Scientist: The target is an FCD domain-containing protein from Solirubrobacter: MSVSRSTSHSLRELRDDGGLDQTLQNLLRALTLNLELRSRYRVFEFEATQDGHDDTARMFRDVRAVQDEQIDRLRAALQLHLGAAGESHAL

The starting nanobody, numbered sequentially along its chain, is: QWQLVESGGGLVQAGGSLRLSCTASGFTLSNFLVGWYRQTAGNEREWVAFIYGKDTTYYADSVKGRFTISRDNAKNTVYLQMNSLKPEDTAVYYCAALDLTRAELSWGQGTPVTVSS

In silico complex, binder last:
């Protein structure tokens, strides 16, 4: 059985929903993906070292360090949105 | 050791209801952003619902009005009440807990849900 995906429908409904905070959803999605990838980069660095590819292992470490900065920014933004939403009041 | 354990999945007729549970061991869920994702074969995980703090909840449009996420801190458990189930809700449902302070993410092993037409 084939699965049909109505991507244009979904995007239009998201734009028209009015009650959904799309920015909060995007922050959650982005942070979750980055955290999953960071976990994989730690494993890739270790495996590259085990394989004797020290330059590549260093590359994975360096990319992960850049990614940590992105994760910190996403986390801080998300915390600010969640704090404001949880308190129900303007800061 | 940190663990999340989902339960409550199963086979249900369209229009029926299920309640999924996500119980943490080794850490306290009340300090985390906790959510449910679902995945069908050949597709990426789809976000379903999140709960943070006392009353902050978010739902995907496809489940809004049918699903309710809630937390019982005494039981260290987050629930997903799924009503008016449809065949397209068929998936493996995963619980995820996000520690925003430490930037750590934990996943459960998943609980399968099948909604028959």
């Amino acid at each position: 059985m084939s699965v049909s995906r109505s991507t244009s429908h979904s995007l239009r409904e998201l734009r028209d929903d009015g009650g959904l905070d799309q920015t909060l959803q995007n922050l959650l999605r982005a942070l979750t993906l980055n955290l999953e990838l960071r976990s994989r980069y730690r494993v890739f660095e270790f495996e590259a070292t085990q394989d004797g590819h020290d330059d590549t292992a260093r590359m994975f470490r360096d990319v992960r360090a850049v990614q940590d900065e992105q994760i910190d920014r996403l986390r801080a933004a998300l915390q600010l949105h969640l704090g404001a939403a949880g308190e129900s009041h303007a800061l | 050791q940190w663990q999340l354990v989902e339960s409550g999945g199963g086979l249900v007729q369209a229009g029926g209801s299920l309640r999924l549970s996500c119980t943490a061991s080794g850490f306290t869920l009340s300090n985390f952003l906790v959510g449910w994702y679902r995945q069908t074969a050949g597709n990426e995980r789809e976000w379903v619902a999140f709960i943070y703090g006392k009353d902050t909840t978010y739902y995907a449009d496809s489940v809004k009005g049918r699903f309710t996420i809630s937390r019982d801190n005494a039981k260290n458990t987050v629930y997903l009440q799924m009503n008016s189930l449809k065949p397209e809700d068929t998936a493996v449902y995963y619980c995820a807990a996000l520690d925003l302070t430490r930037a750590e993410l934990s996943w459960g092993q998943g609980t399968p849900v099948t909604v028959s037409s």

Colleague: All structures and binding outcomes here are computed estimates, and none has been measured.

Scientist: For the first trial, estimate whether the binder replacement T101S improves, impairs or maintains binding.

Colleague: It likely maintains predicted binding, so the starting design remains the incumbent. In CDR3, T101 only grazes target R75 and Q79, and serine grazes R75 alone. The lost methyl group seems to contribute little.

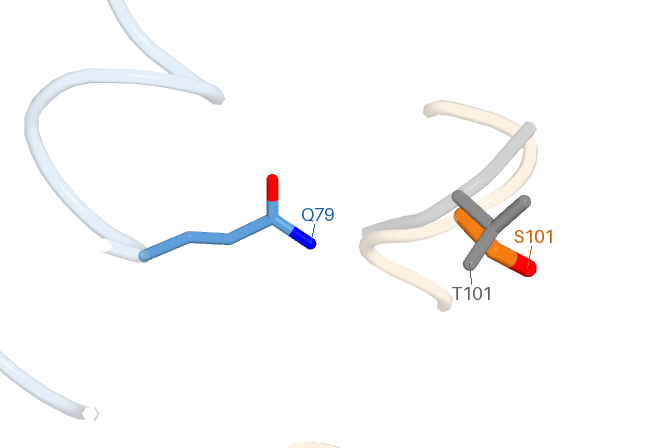
T101S beside target Q79, with the old side chain gray, the new one orange and target residues blue. In every panel, a dashed line is a polar contact in that particular model; the discussion ignores those that don't recur across predictions.

Scientist: Is T56K with L98I harmful or helpful?

Colleague: Helpful, by prediction, and both are carried forward. In CDR2, T56 skims target G86, whereas the longer lysine hydrogen-bonds to the backbone of target L82. CDR3 position 98 stays lightly against target L31 and L35, trading L78 for T32. The pose shifts, adding a backbone hydrogen bond from binder L100 to target R75. Neither replacement can be credited alone.

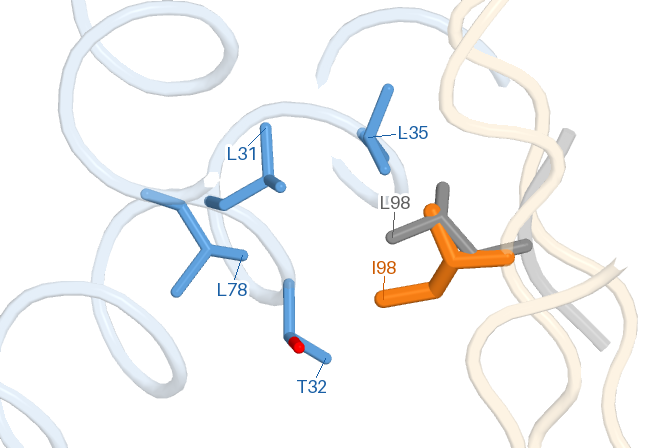
L98I among target L31, T32, L35 and L78.

Scientist: Should G53L, Y58K and A103L go into the affinity-maturation round?

Colleague: Yes; they seem to boost modelled binding, giving a new incumbent. In CDR2, L53 just reaches target A84, and position 58 moves from target L24 and L82 to G19, L20 and L24. In CDR3, L103 keeps alanine's backbone hydrogen bond to target R38, while its larger side chain meets I71, D72 and R75. As the binder shifts, framework E44 forms a salt bridge with target R29, and framework R45 hydrogen-bonds to target R29 and T32.

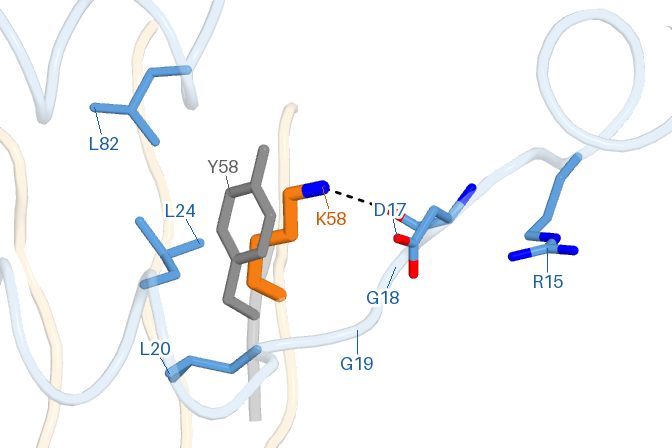
Y58K with target G19, L20, L24 and L82.

Scientist: Would one anticipate the Y52H, Y59I and L103I variant to bind less well than the incumbent?

Colleague: Yes, weaker binding is predicted. H52 still rests against target L82, and I103 keeps leucine's partners. However, CDR2 position 59 loses its backbone hydrogen bond with target L20, and binder K58 leaves target G19. A looser hold on that target loop may be the cost.

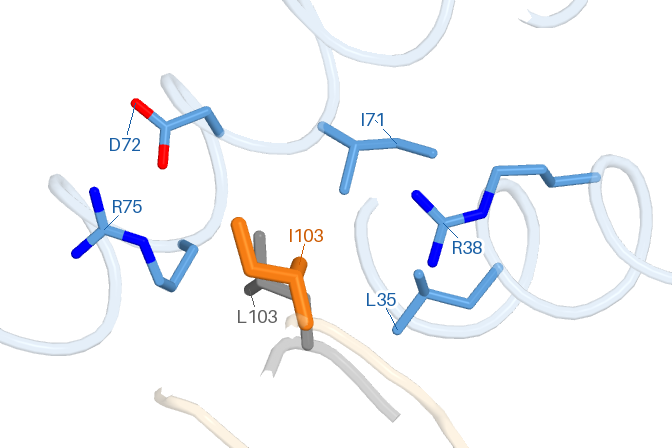
L103I near target R38, I71, D72 and R75.

Scientist: Is the binder improved by Y52F with L100Q?

Colleague: It appears not; predicted binding worsens. F52 keeps target L82 and adds L91. In CDR3, L100 lies against target R75 and Q79, but glutamine turns to hydrogen-bond with the backbone of target L91. Lost helix packing or the missing tyrosine hydroxyl could be responsible.

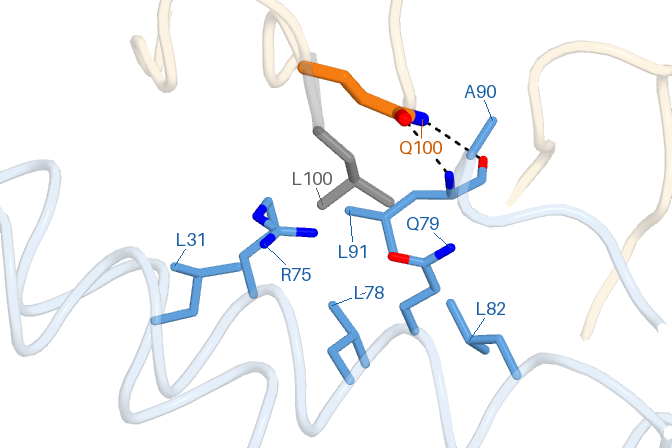
L100Q with target R75, Q79 and L91.

Scientist: Estimate the effect of Y52L, K58I and Y59T together.

Colleague: They likely impair modelled binding severely. L52 retains target L82, but I58 holds only target L24, and T59 lacks the backbone bond to target L20. The pose shifts and binder E44 loses its salt bridge. CDR2 appears to release the target loop, though the blame cannot be divided.

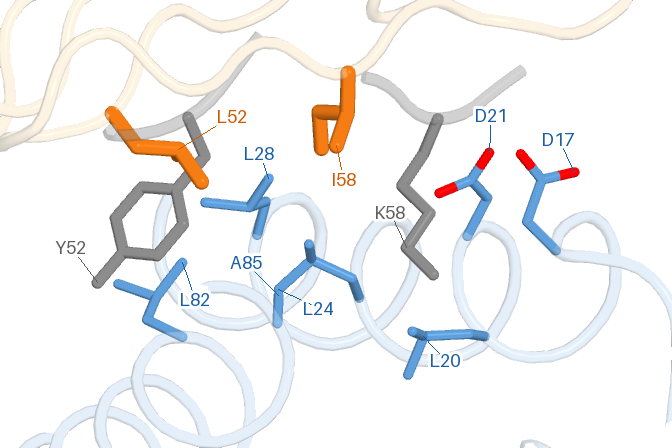
K58I and Y52L near target L20, L24, L28 and L82.

Scientist: Is Y52W with I98T harmful or helpful?

Colleague: Very harmful, the predictions suggest. Tryptophan meets target L82 as tyrosine does, finding no new partner for its bulk. The incumbent's I98 sits against target L31 and T32, while threonine merely brushes L35. A small polar residue may suit this leucine-rich surface poorly, but the larger ring could also contribute.

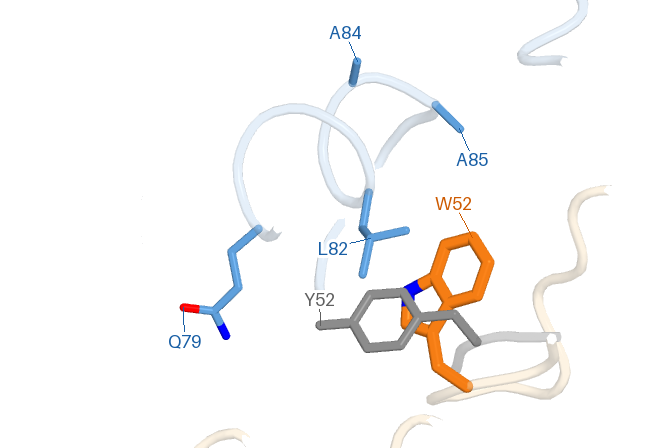
Y52W beside target Q79, L82, A84 and A85.

Scientist: Should the reversions L53G and I98L go into affinity maturation?

Colleague: Optional; computed binding seems unaffected, and the incumbent stays. Glycine gives up only a faint contact with target A84. L98 exchanges packing against target L31 and T32 for light contact with L31, L35 and L78. Neither L53 nor isoleucine's particular branching looks essential.

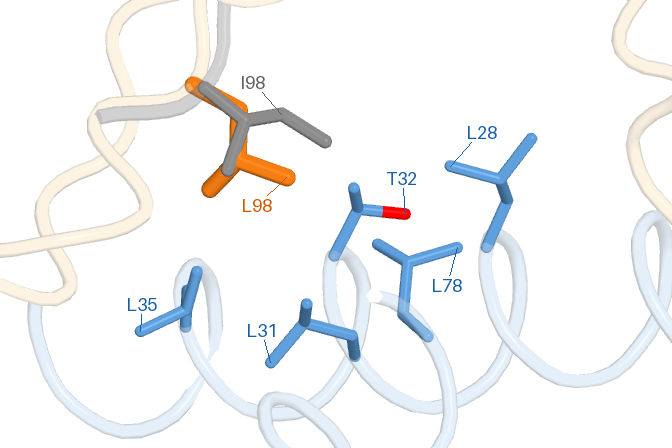
I98L among target L31, T32, L35 and L78.

Scientist: Would one anticipate weaker binding with L33I, K58Y and L103A?

Colleague: Yes, weaker binding is expected. In CDR1, I33 keeps target L28 and L82. Y58 loses target G19 and L20, and A103 loses target I71 and D72. The pose also shifts, breaking the bonds from binder E44 and R45 to target R29 and T32, so the losses extend into the framework.

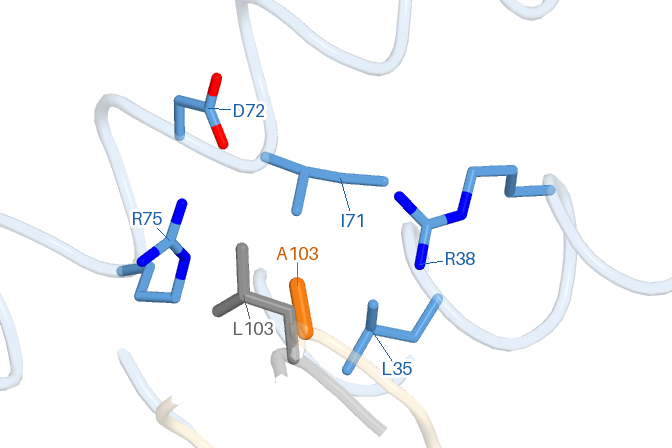
L103A with target R38, I71, D72 and R75.

Scientist: Is the binder improved by L103A paired instead with K56T?

Colleague: It appears not; predicted binding hardly changes, and the incumbent stays. T56 swaps lysine's glancing contact with target L82 for a hydrogen bond to target E87. A103 loses its packing but retains the backbone bond to target R38. Unless threonine compensates, that packing is dispensable, which points toward K58Y or L33I in the previous trial.

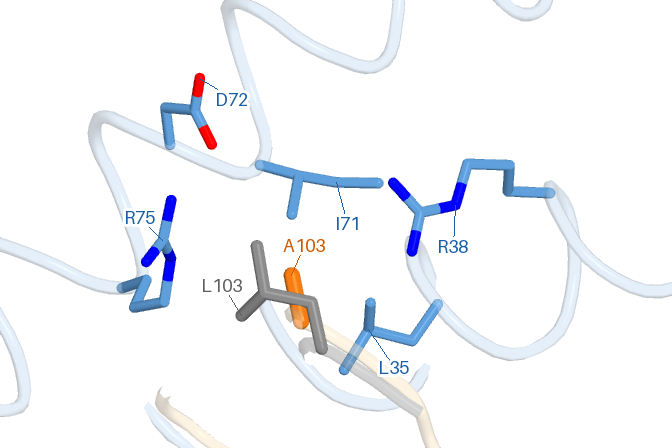
L103A beside target L35, R38, I71, D72 and R75.

Scientist: Estimate whether T57Q, K58D and Y59N improve, impair or maintain binding.

Colleague: They likely impair it, by prediction. Q57 only skims target L20. D58 hydrogen-bonds to target Q25 and the L20 backbone, but no longer lies against G19 or L24. N59 loses the backbone pairing with target L20, and the shifted binder loses bonds from E44 and R45. New hydrogen bonds apparently need not repay what a rearrangement costs.

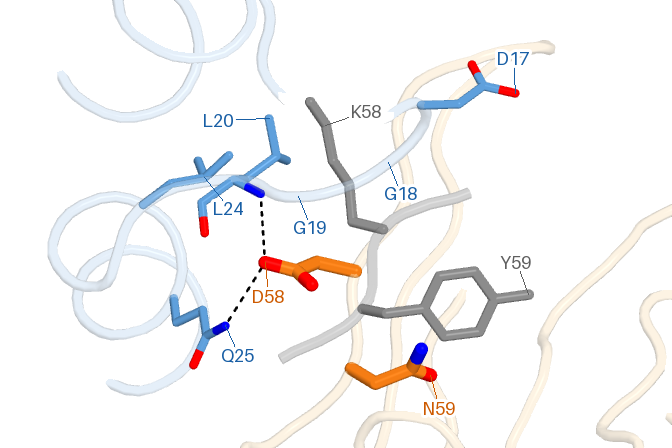
K58D and Y59N near target G19, L20, L24 and Q25.

Scientist: Is the combination of L53V, L100Y and E104I harmful or helpful?

Colleague: Very harmful, as computed. In the incumbent, L53 grazes target A84, L100 rests on target R75 and Q79, and E104 lies near target R38 and R42. The variant cannot be placed reliably, so its contacts offer no explanation. Crowding by tyrosine, or losing an acid near two arginines, is only a guess.

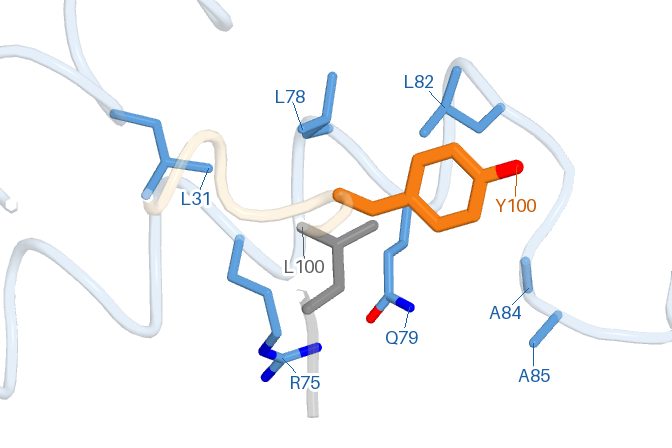
L100Y, laid onto the incumbent's pose, with target R75, L78, Q79 and L82.

Scientist: Should I98F go into affinity maturation?

Colleague: No; it seems to undermine predicted binding. Isoleucine contacts target L31 and T32, whereas phenylalanine spreads across L28, L31 and L35. Meanwhile, binder E44 loses its salt bridge and binder R45 its hydrogen bond to target T32. The ring matches the hydrophobic surface chemically but may be too bulky for the surrounding fit.

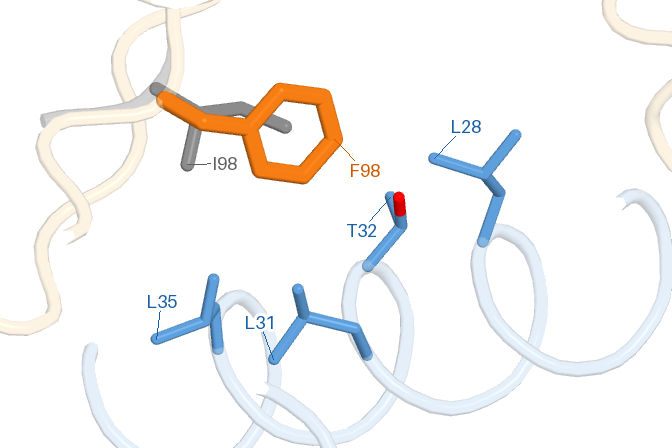
I98F against target L28, L31, T32 and L35.

Scientist: Would one anticipate S30R to bind less well than the incumbent?

Colleague: No, comparable binding is predicted, and the incumbent stays. Neither side chain at this CDR1 position makes lasting contact with the target. Binder L33 loses target L28, as in several weaker variants, so that loss alone probably does not explain their decline.

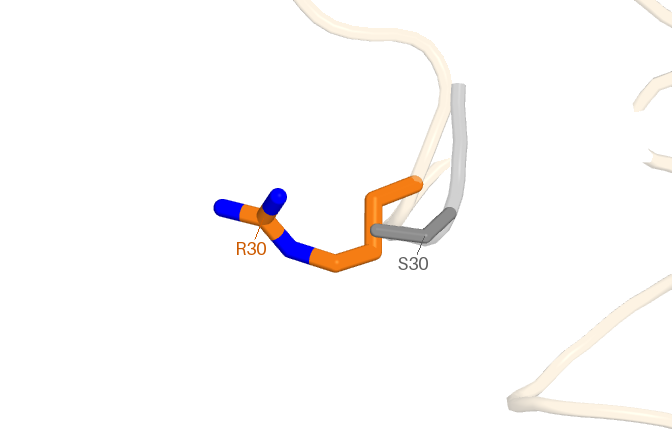
S30R, with no target residue close enough to draw.

Scientist: Is the binder improved by F50I with L100Q?

Colleague: It appears not; modelled binding worsens sharply. In CDR2, F50 contacts target L20, L24, L28 and L82, while binder L100 covers target R75 and Q79. No dependable pose emerges for the variant. Both replacements plausibly reduce hydrophobic packing, but their effects cannot be separated.

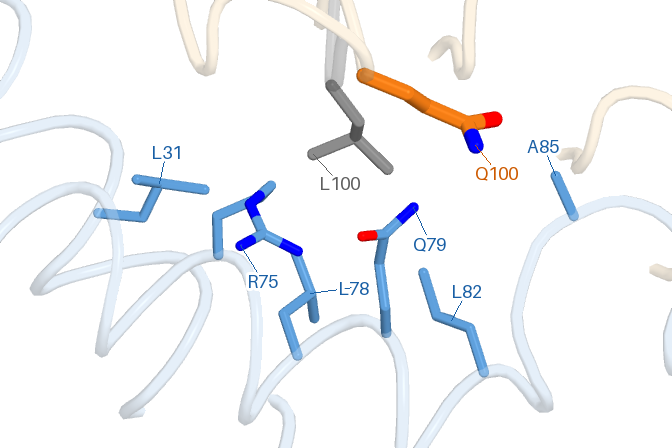
L100Q, laid onto the incumbent's pose, near target R75, L78 and Q79.

Scientist: Estimate the effect of F50S alone.

Colleague: It likely impairs predicted binding greatly. Of the target leucines that the ring covers, serine only brushes L28. The pose shifts, and framework R45 and W47 lose hydrogen bonds to target R29, T32 and Q25. This isolates position 50: a small polar side chain apparently cannot fill the hydrophobic patch that seats the binder.

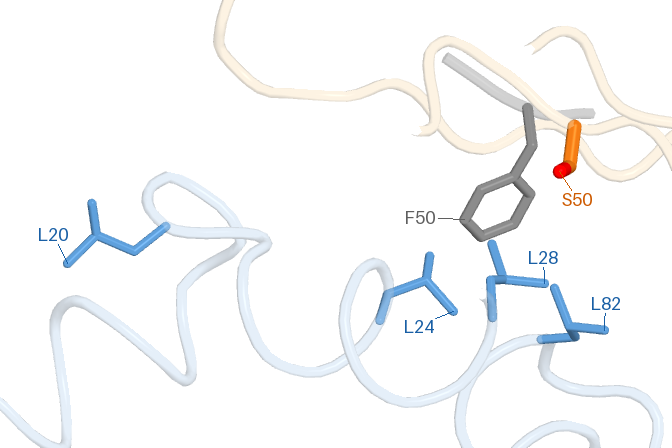
F50S among target L20, L24, L28 and L82.

Scientist: Is Y59T alone harmful or helpful?

Colleague: Helpful, according to the predictions, and it joins the incumbent. Threonine keeps the backbone hydrogen bond with target L20, and the gains arise elsewhere: binder I51 meets target L14, and binder Y52 hydrogen-bonds to target D17. Binder E44 trades its salt bridge for packing against target R29. Threonine may let the target loop settle along CDR2. Smaller size is no guarantee, since isoleucine, asparagine and even threonine lose that backbone bond in the earlier combinations.

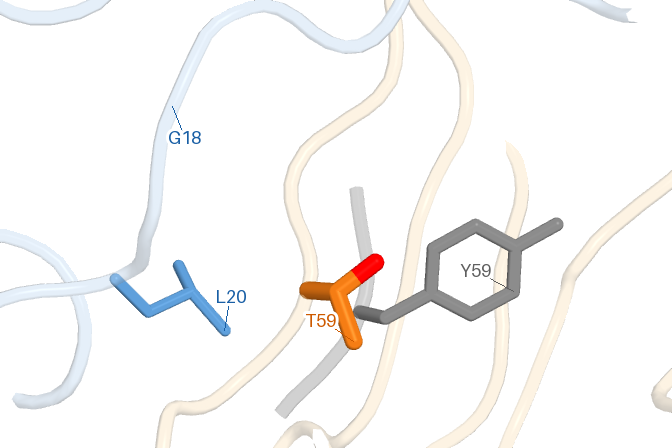
Y59T beside target G18 and L20.

Scientist: Should F50S with K58Q go into affinity maturation?

Colleague: No; the pair seems to undermine computed binding badly. Serine again keeps only a faint touch on target L28. The incumbent's K58 now hydrogen-bonds to the backbone of target D17 and lies along L20, L24 and L82, while glutamine contacts just target L24 and L28 in a shifted pose. Given its earlier effect, F50S could account for the decline by itself.

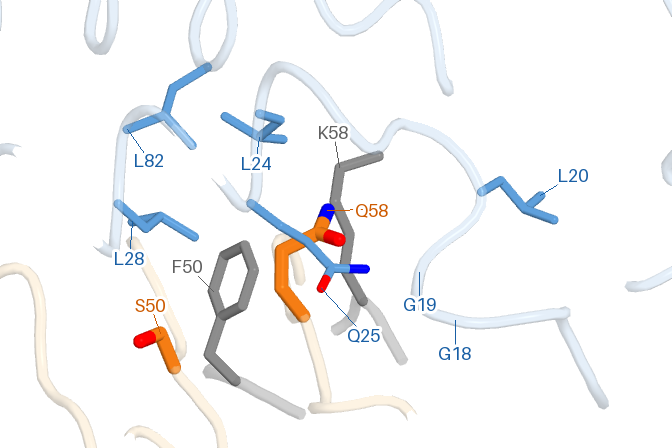
K58Q and F50S with target L20, L24, L28 and L82.

Scientist: Would one anticipate weaker binding from Y52F with L100W?

Colleague: Yes, much weaker binding is predicted. Lacking the hydroxyl, F52 keeps target L82 but loses the bond to D17. Where L100 contacts only target Q79, tryptophan adds L31, R75 and L78. Yet the pose shifts, and binder R45 loses its bond to target T32 and its packing against target L33. Richer local packing seems unable to offset losses elsewhere.

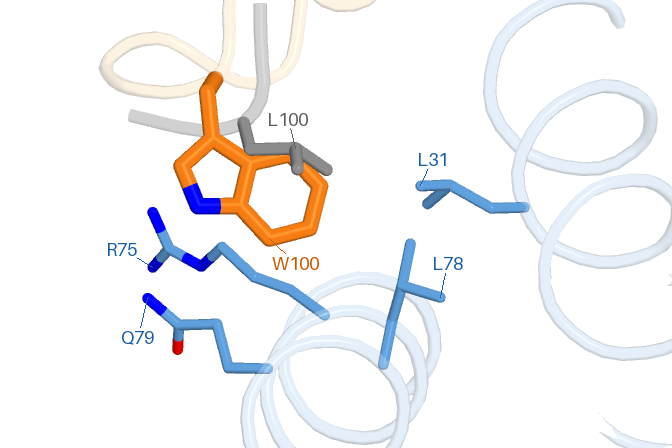
L100W against target L31, R75, L78 and Q79.

Scientist: Which design is best overall?

Colleague: The one carrying G53L, T56K, Y58K, Y59T, L98I and A103L. It is predicted to bind far better than the start, with moderate confidence in its interface. Its sequence is: QWQLVESGGGLVQAGGSLRLSCTASGFTLSNFLVGWYRQTAGNEREWVAFIYLKDKTKTADSVKGRFTISRDNAKNTVYLQMNSLKPEDTAVYYCAAIDLTRLELSWGQGTPVTVSS

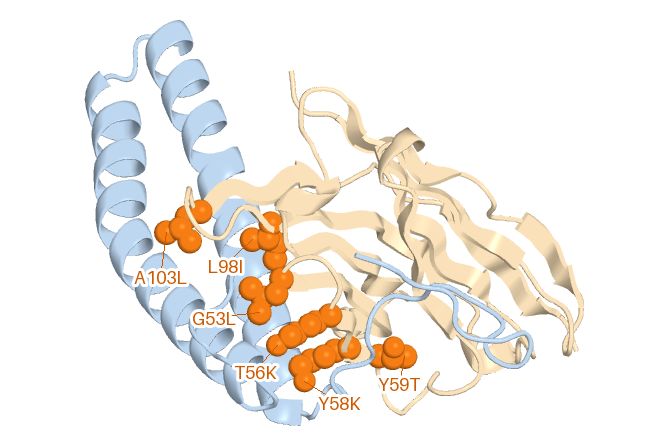
The final complex, with the target pale blue, the binder pale orange and side chains that differ from the start as orange spheres.

Scientist: What does this target want from a binder?

Colleague: The predictions favor a hydrophobic center bordered by hydrogen bonds. The clearest requirement is a large nonpolar side chain at binder position 50, where phenylalanine covers target L20, L28 and L82. Nearby, CDR2 follows the target loop from L14 to L20, pairing backbones through binder D55, T57 and T59. Threonine at 59 helps on its own. Tyrosine at 52 and lysine at 58 each combine packing with a bond to target D17, although their support comes from combined replacements.

Along the target helices, the predictions favor medium aliphatic side chains in CDR3: isoleucine or leucine at 98, and probably leucine at 100. Position 103 bonds to target R38 through its backbone and can tolerate alanine. Binder R45, W47, L105 and W107 line the target helix from Q25 to E36, and binder E104 pairs with target R42, though none is tested alone.

They disfavor serine at 50, phenylalanine at 98, and combinations that put glutamine or a large aromatic at 100 or pull CDR2 off the target loop.